# Side-chain replacements in a nanobody directed at RGS1

The target is the RGS domain of regulator of G-protein signaling 1 from Xenopus tropicalis. Its site is a largely helical surface where acidic and basic side chains surround a small hydrophobic patch. All structures and outcomes here are computed, and none rests on a binding measurement.

Target sequence: SLEKLLISEDGQSVFREFLKSEFSEENIEFWLACEDYKATNDSEELRCKANVIYQEFIQPNANKQINIDFSTRNSVTKDLLEPTITTFNDAQKMIFILMERDSYPRFLKSEIFLRLA

Starting nanobody sequence: DVQLVESGGGLVQPGGSLRLSCAASGRTSSDSTMGWFRQAPGKEREFIGAIWVSFGTTYYALSEKGRFTISRDNSKNTLYLQMNSLRPEDTAVYYCAARRLGLLVSPSDARYWGQGTLVTVSS

Predicted complex (target, then binder):
Amino acid sequence: SLEKLLISEDGQSVFREFLKSEFSEENIEFWLACEDYKATNDSEELRCKANVIYQEFIQPNANKQINIDFSTRNSVTKDLLEPTITTFNDAQKMIFILMERDSYPRFLKSEIFLRLA
Amino acid sequence: DVQLVESGGGLVQPGGSLRLSCAASGRTSSDSTMGWFRQAPGKEREFIGAIWVSFGTTYYALSEKGRFTISRDNSKNTLYLQMNSLRPEDTAVYYCAARRLGLLVSPSDARYWGQGTLVTVSS
Repeated sequence: SLEKLLISEDGQSVFREFLKSEFSEENIEFWLACEDYKATNDSEELRCKANVIYQEFIQPNANKQINIDFSTRNSVTKDLLEPTITTFNDAQKMIFILMERDSYPRFLKSEIFLRLA
Repeated sequence: DVQLVESGGGLVQPGGSLRLSCAASGRTSSDSTMGWFRQAPGKEREFIGAIWVSFGTTYYALSEKGRFTISRDNSKNTLYLQMNSLRPEDTAVYYCAARRLGLLVSPSDARYWGQGTLVTVSS
């Protein structure tokens, strides 16, 4: 499953290589950034990381903008004033489901995956 | 293990420019984040900015006002810090840092550190 693949650094790296070949690597980049964000304990670090994630993946005209719905984007934008460890949870779940339904099935048929077998 | 070696530090006049290099050797991966910190005398290490290696995406400390630019040469496995419009308060030891998987925004995020290169901004 995608969940099991993303547990290990090796699985993350291989899946990231595949997504890069399909020009959709922002999805795994965002997902991984959110995992690091949730592990952050310091409130100043948390705020800094939230702003980076927003600027690179969420804001209008972000260079690596992820495909999430309007209500989720608005919720994240509203929360940036005082972000918490849950600020990106809904967006992260949407992106995981997107990868699981779209990219992951193609990954399982890819040369990158078959080289692991 | 990753080894980082900074170079390019030195004495520069106020208003001048300087480009620092950080050569990375050992095992580096596309999911690494590399960045620059500095430490002025008597102060803690301060985040400047970082690059997510695989995508070339750069980001900077909130206090950074656009005088510094981070770039990377993948063929040479080298990270650069271009510093423009230098001021005496930019005098510090500049450090290259790296981590795997995640954002690099504070010294506690870094797994690997270089030895540092001294930049002195003075007439």

Numbering is sequential along each chain and follows no antibody scheme. The binder contacts the site through its three variable loops, CDR1, CDR2 and CDR3. Each candidate is made from and compared with the baseline, the best design up to that point.

## 1. Leu103Trp

The Leu103Trp candidate is predicted to be a far worse binder than the baseline. Leu103 in CDR3 rests against target Lys49, Val52 and Ile53, and its backbone hydrogen-bonds to target Asp36. Tryptophan yields no reliable pose, possibly because its double ring is too large for this patch.

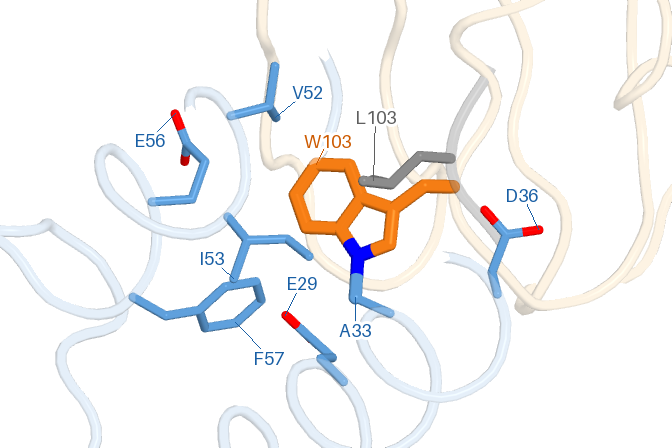
Leu103Trp, with the old side chain gray, the new one orange and target residues, including Asp36, Val52 and Ile53, blue. These views use one predicted model apiece and draw its polar contacts as dashes; the description keeps to bonds found in a majority of the models.

## 2. Leu103Asp

Carrying Leu103Asp, the binder is expected to engage the target far less readily. Its placement is uncertain, but aspartate would plausibly lose leucine's hydrophobic contacts and bring a negative charge near target Asp36.

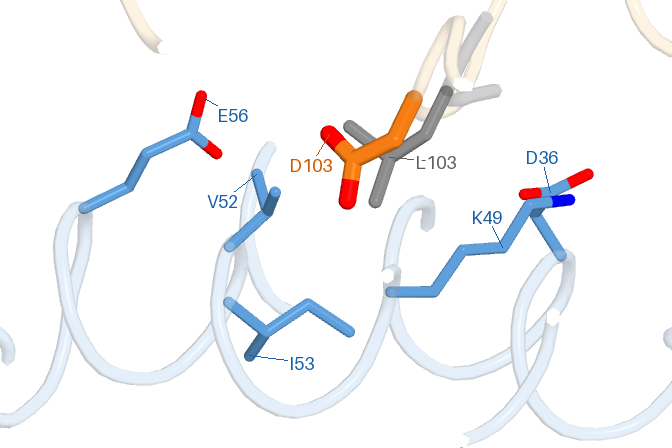
Leu103Asp with target Asp36, Lys49, Val52 and Ile53.

## 3. Gly102Asp

With Gly102Asp, modelled binding drops sharply. Gly102 in CDR3 only grazes target Asp36, and the candidate has no dependable pose. An acidic side chain here could both crowd and repel that target aspartate.

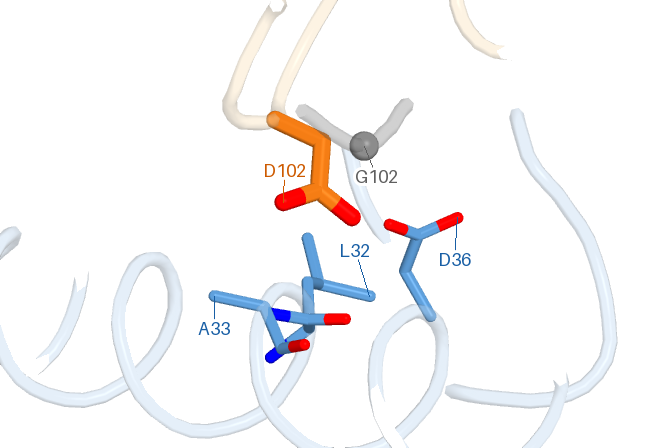
Gly102Asp with target Leu32, Ala33 and Asp36.

## 4. Ser108Tyr

The Ser108Tyr candidate probably binds less strongly, according to the prediction. Ser108 in CDR3 hydrogen-bonds to target Glu45. Tyrosine's contacts cannot be assigned, but its hydroxyl lies much farther from the backbone and may miss that partner.

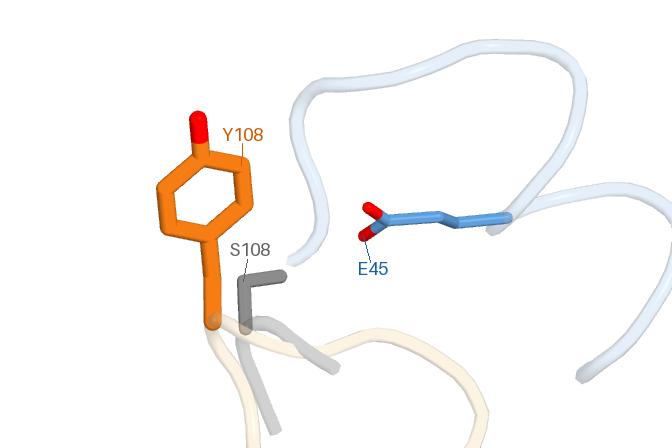
Ser108Tyr with target Glu45.

## 5. Thr57Lys

With Thr57Lys, the computation suggests that the binder may well hold the target less tightly. Thr57 in CDR2 lies against target Glu56. Lysine could in principle pair with that acid, but no credible pose emerges, and the contacts leave the loss unexplained.

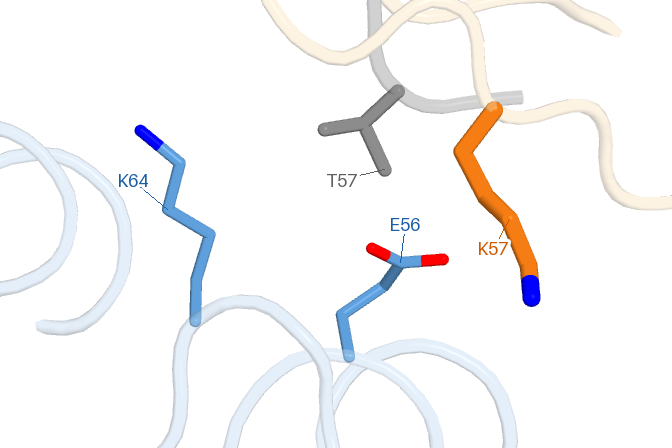
Thr57Lys with target Glu56 and Lys64.

## 6. Leu103Gln

The Leu103Gln candidate is computed to be a worse binder than the baseline. It has no settled pose, though the penalty is smaller than for tryptophan or aspartate. Glutamine avoids their bulk and charge, but its polar amide presumably suits target Val52 and Ile53 less well than leucine does.

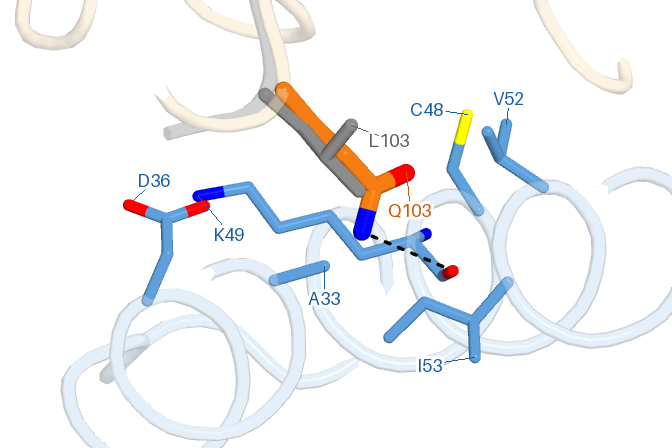
Leu103Gln with target Lys49, Val52 and Ile53.

## 7. Ser54Asn

Bearing Ser54Asn, the binder is predicted to engage the target less readily. Ser54 in CDR2 hydrogen-bonds to target Arg16 and Glu29, and through its backbone to target Lys20. The new arrangement is unresolved, but the longer amide may fit this polar network poorly.

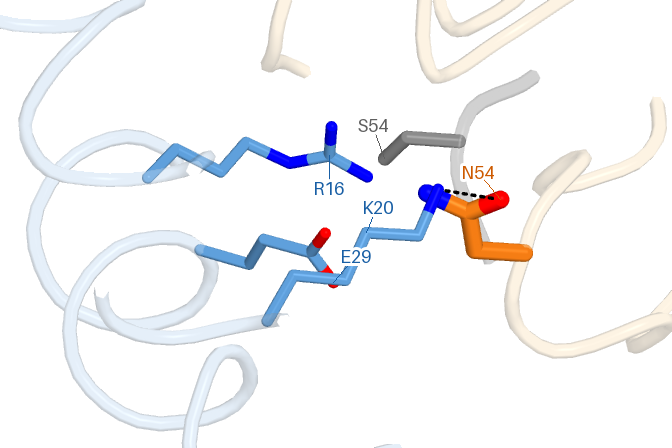
Ser54Asn with target Arg16, Lys20 and Glu29.

## 8. Val105Trp

With Val105Trp, modelled binding falls. Val105 in CDR3 sits against target Cys48 and Lys49. The candidate cannot be placed reliably, which may reflect too little room for tryptophan beside the target helix.

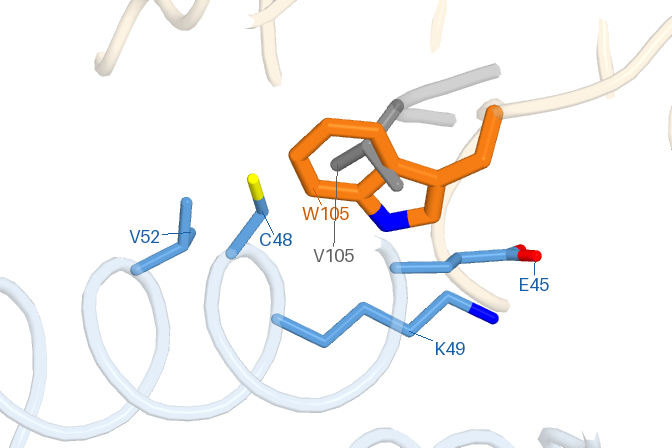
Val105Trp with target Glu45, Cys48, Lys49 and Val52.

## 9. Trp52Arg

The Trp52Arg candidate is expected to bind far more strongly. Trp52 in CDR2 contacts target Glu29 and Ala33, whereas arginine lies against target Glu56 and forms a salt bridge with it. A flexible, positively charged side chain apparently suits this acidic region better than an aromatic ring. Elsewhere, binder Ser30 and Ser54 gain hydrogen bonds to target Arg16 and Lys64, respectively. This candidate becomes the baseline.

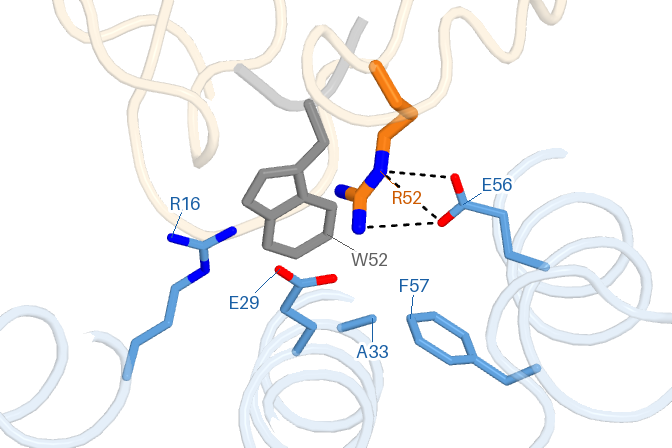
Trp52Arg with target Glu29, Ala33 and Glu56.

## 10. Ser30Gly

With Ser30Gly, the binder may well have a weaker predicted hold on the target. Ser30 in CDR1 hydrogen-bonds to target Arg16 and Lys20, while glycine offers only a backbone bond to the arginine. Loss of the hydroxyl is a likely cause, although binder Ser54 also loses its bond to target Lys64.

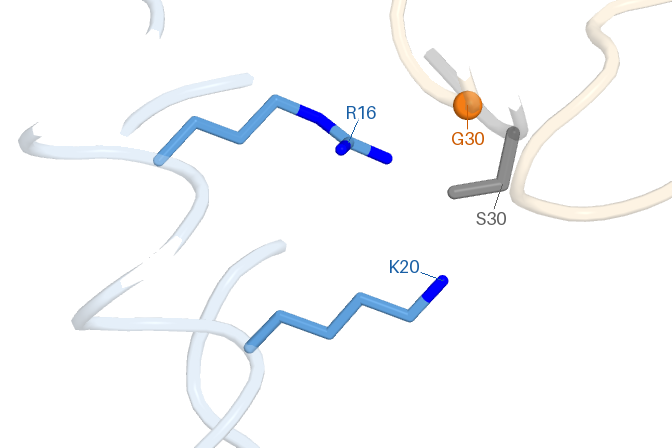
Ser30Gly with target Arg16 and Lys20.

## 11. Val105Phe

The Val105Phe candidate is predicted to be a far worse binder than the baseline. Valine now touches target Glu45, Cys48 and Lys49, and phenylalanine gives no trustworthy pose. Together with the tryptophan result, this suggests a space too tight for aromatic rings.

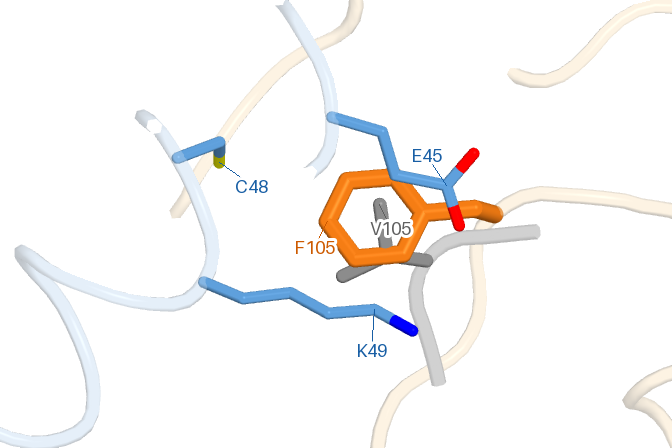
Val105Phe with target Glu45, Cys48 and Lys49.

## 12. Tyr59Thr and Ser106Arg

Carrying Tyr59Thr and Ser106Arg, the binder is expected to engage the target far less readily. Tyr59 in CDR2 leans on target Val52, while Ser106 in CDR3 scarcely reaches target Glu45. Threonine may be too short to keep the former contact, or arginine may crowd the interface. The candidate's pose is uncertain, and neither replacement can be blamed alone.

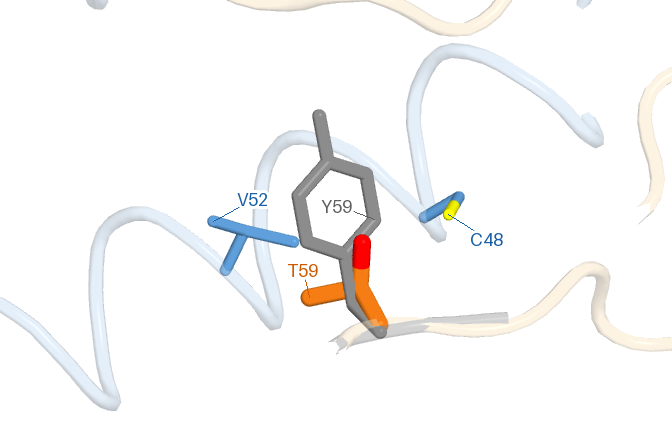
Tyr59Thr with target Cys48 and Val52, the candidate laid onto the earlier design's pose.

## 13. Arg52His

With Arg52His, computed binding drops steeply. No convincing pose is found. Histidine is shorter than arginine and mostly uncharged at neutral pH, so it probably cannot maintain the salt bridge to target Glu56.

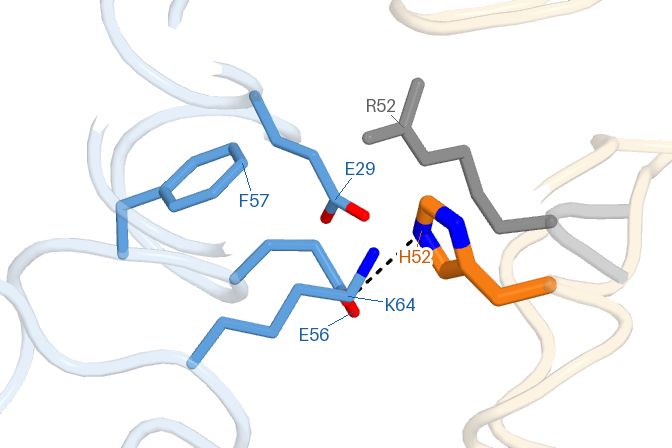
Arg52His with target Glu29, Glu56, Phe57 and Lys64.

## 14. Phe55Gln and Ser106Asn

The candidate with Phe55Gln and Ser106Asn probably binds about as strongly as the baseline, by prediction. Phe55 in CDR2 contacts target Asn63 and Lys64; glutamine keeps the lysine contact and hydrogen-bonds to target Glu25. Binder Asn106 turns a marginal contact with target Glu45 into packing and a hydrogen bond to that residue's backbone. However, the pose shifts and binder Ser30 loses its hydrogen bonds, so gains and losses may cancel. Neither replacement is kept.

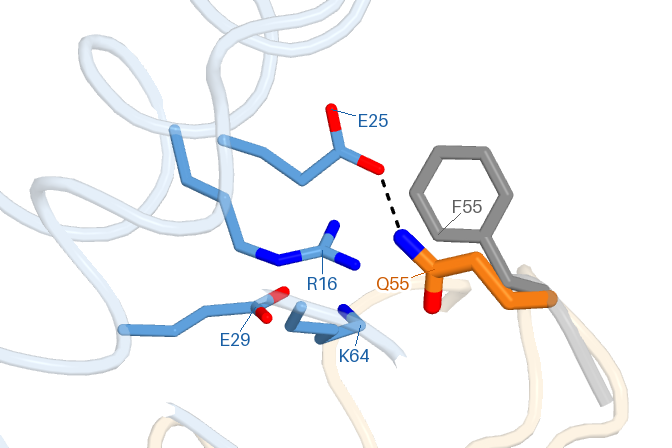
Phe55Gln with target Glu25, Glu29 and Lys64, the old binder laid onto the new pose.

## 15. Leu101Asn and Leu103Phe

With Leu101Asn and Leu103Phe, the modelled binder may well hold the target more tightly. Leu101 in CDR3 lies against target Gln12, Ser13, Arg16 and Leu32, whereas asparagine makes only glancing contacts. Binder Phe103 retains leucine's hydrophobic contacts and backbone hydrogen bond, and adds packing against target Asp36. A single nonpolar ring may fill the patch without tryptophan's excess bulk, but neither replacement is tested alone. Both enter the baseline.

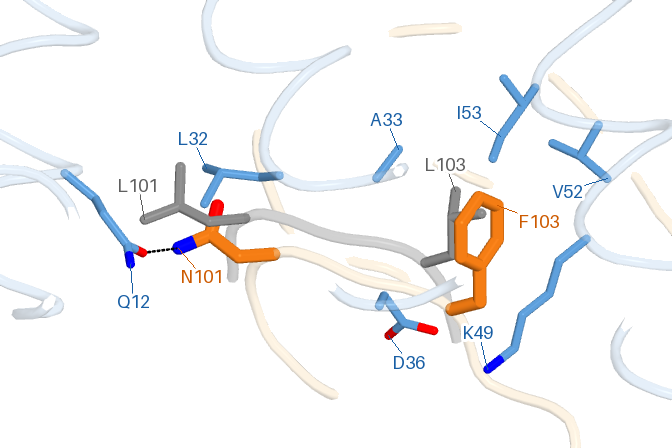
Leu103Phe and Leu101Asn with target Gln12, Leu32, Asp36, Val52 and Ile53.

## 16. Ser30Gly

On this baseline, the Ser30Gly candidate is predicted to be about as good a binder. Serine here only brushes target Lys20, and glycine only brushes target Arg16. The contrast with candidate 10 suggests that the hydroxyl matters when it is engaged in hydrogen bonds. Serine stays.

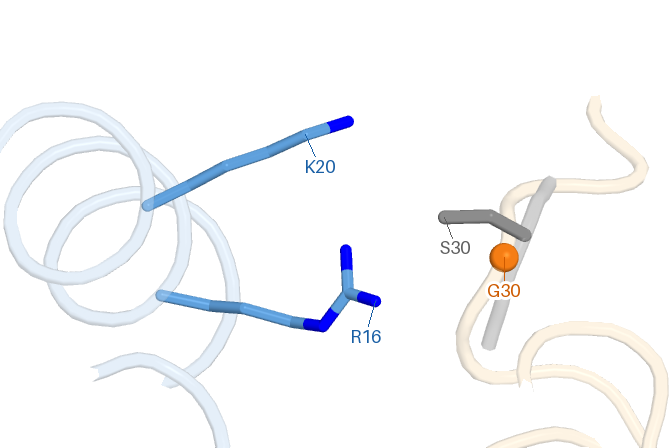
Ser30Gly beside target Arg16 and Lys20.

## 17. Arg100Lys

Bearing Arg100Lys, the binder is expected to engage the target much as before. Either side chain at this CDR3 position makes minimal contact with target Ser13, and the charge is conserved, which probably explains the indifference. The baseline is unchanged.

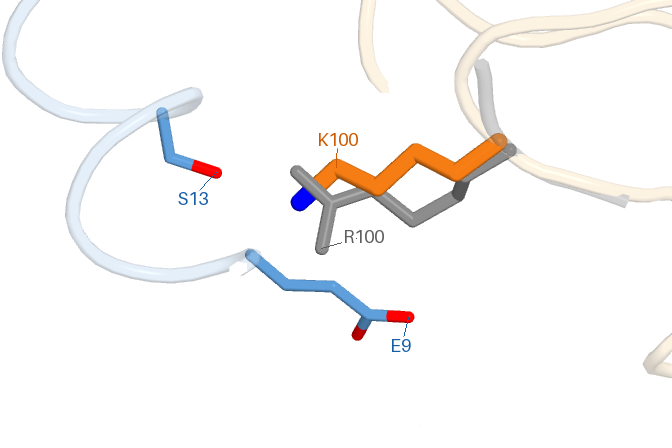
Arg100Lys with target Glu9 and Ser13.

## 18. Phe55Gly

With Phe55Gly, modelled binding rises sharply. The ring's contacts with target Glu29, Glu56, Phe57 and Lys64 give way to a hydrogen bond from the glycine backbone to target Asn63. Binder Ser54 gains hydrogen bonds to target Glu29 and Lys64, and binder Thr57 reaches target Val52. Glycine's small size and backbone freedom may let CDR2 settle in a way that neither phenylalanine nor glutamine allows. The replacement is carried forward.

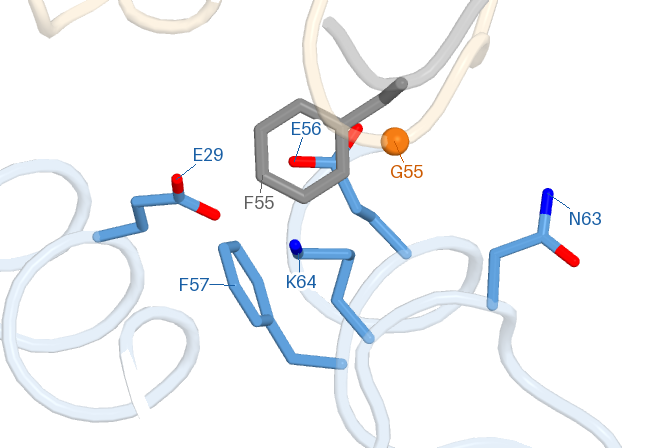
Phe55Gly with target Glu29, Glu56, Phe57, Asn63 and Lys64.

## 19. Arg52Trp

The Arg52Trp candidate is predicted to bind far less strongly. The restored tryptophan touches target Ala33 and Glu56 but cannot form arginine's salt bridge, and binder Thr57 loses its packing against that glutamate. This supports the inference that charge pairing matters at binder position 52. Arginine stays.

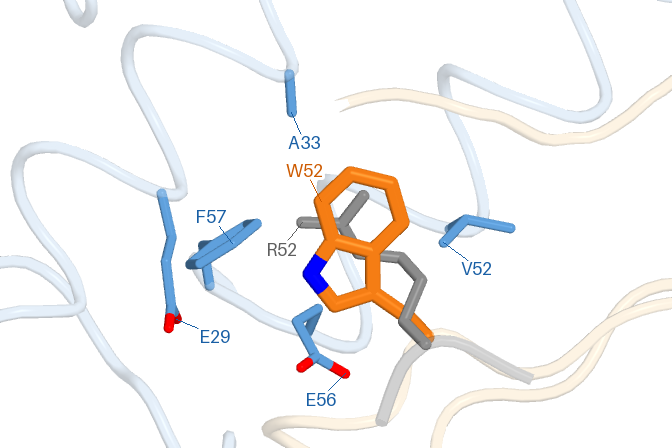
Arg52Trp with target Ala33, Val52 and Glu56.

## The best design and what the predictions favor

Candidate 18 ranks highest and is predicted to bind far better than the starting nanobody, with a confidently modelled interface. It carries Trp52Arg, Phe55Gly, Leu101Asn and Leu103Phe.

Final sequence: DVQLVESGGGLVQPGGSLRLSCAASGRTSSDSTMGWFRQAPGKEREFIGAIRVSGGTTYYALSEKGRFTISRDNSKNTLYLQMNSLRPEDTAVYYCAARRNGFLVSPSDARYWGQGTLVTVSS

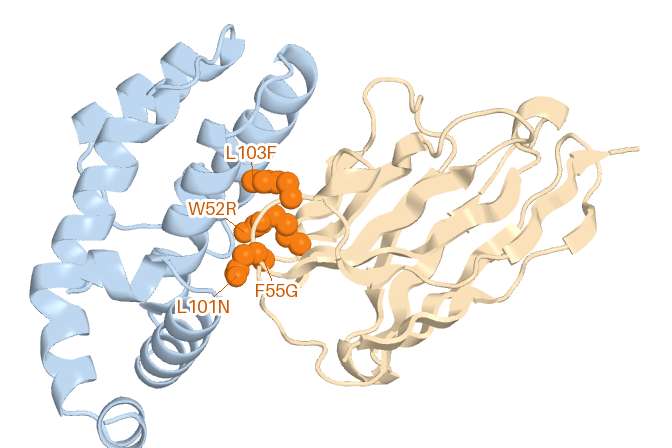
The whole final complex, with the target pale blue, the binder pale orange and the side chains that differ from the start as orange spheres.

The predictions favor a hydrophobic center of suitable size, surrounded by matched charges and hydrogen bonds. In CDR3, position 103 calls for leucine or phenylalanine against target Ala33, Lys49, Val52 and Ile53, although phenylalanine is seen only alongside binder Asn101. Glycine is preferred at binder position 102 and a compact valine at 105. Binder Arg99 and Arg111 form salt bridges with target Asp36 and Glu9, respectively, but their contributions are untested.

In CDR2, the clearest preferences are arginine at position 52, paired with target Glu56, and glycine at 55. The binder's small polar Ser54 and Thr57 supply hydrogen bonds, and its Tyr59 covers target Cys48 and Val52. In CDR1, serine at 30 is favored where it can bond to target Arg16.

On the binder, the predictions disfavor tryptophan or polar side chains at 103, aspartate at 102, aromatic rings at 52, 105 and 108, asparagine at 54, lysine at 57, and the combination of Thr59 with Arg106.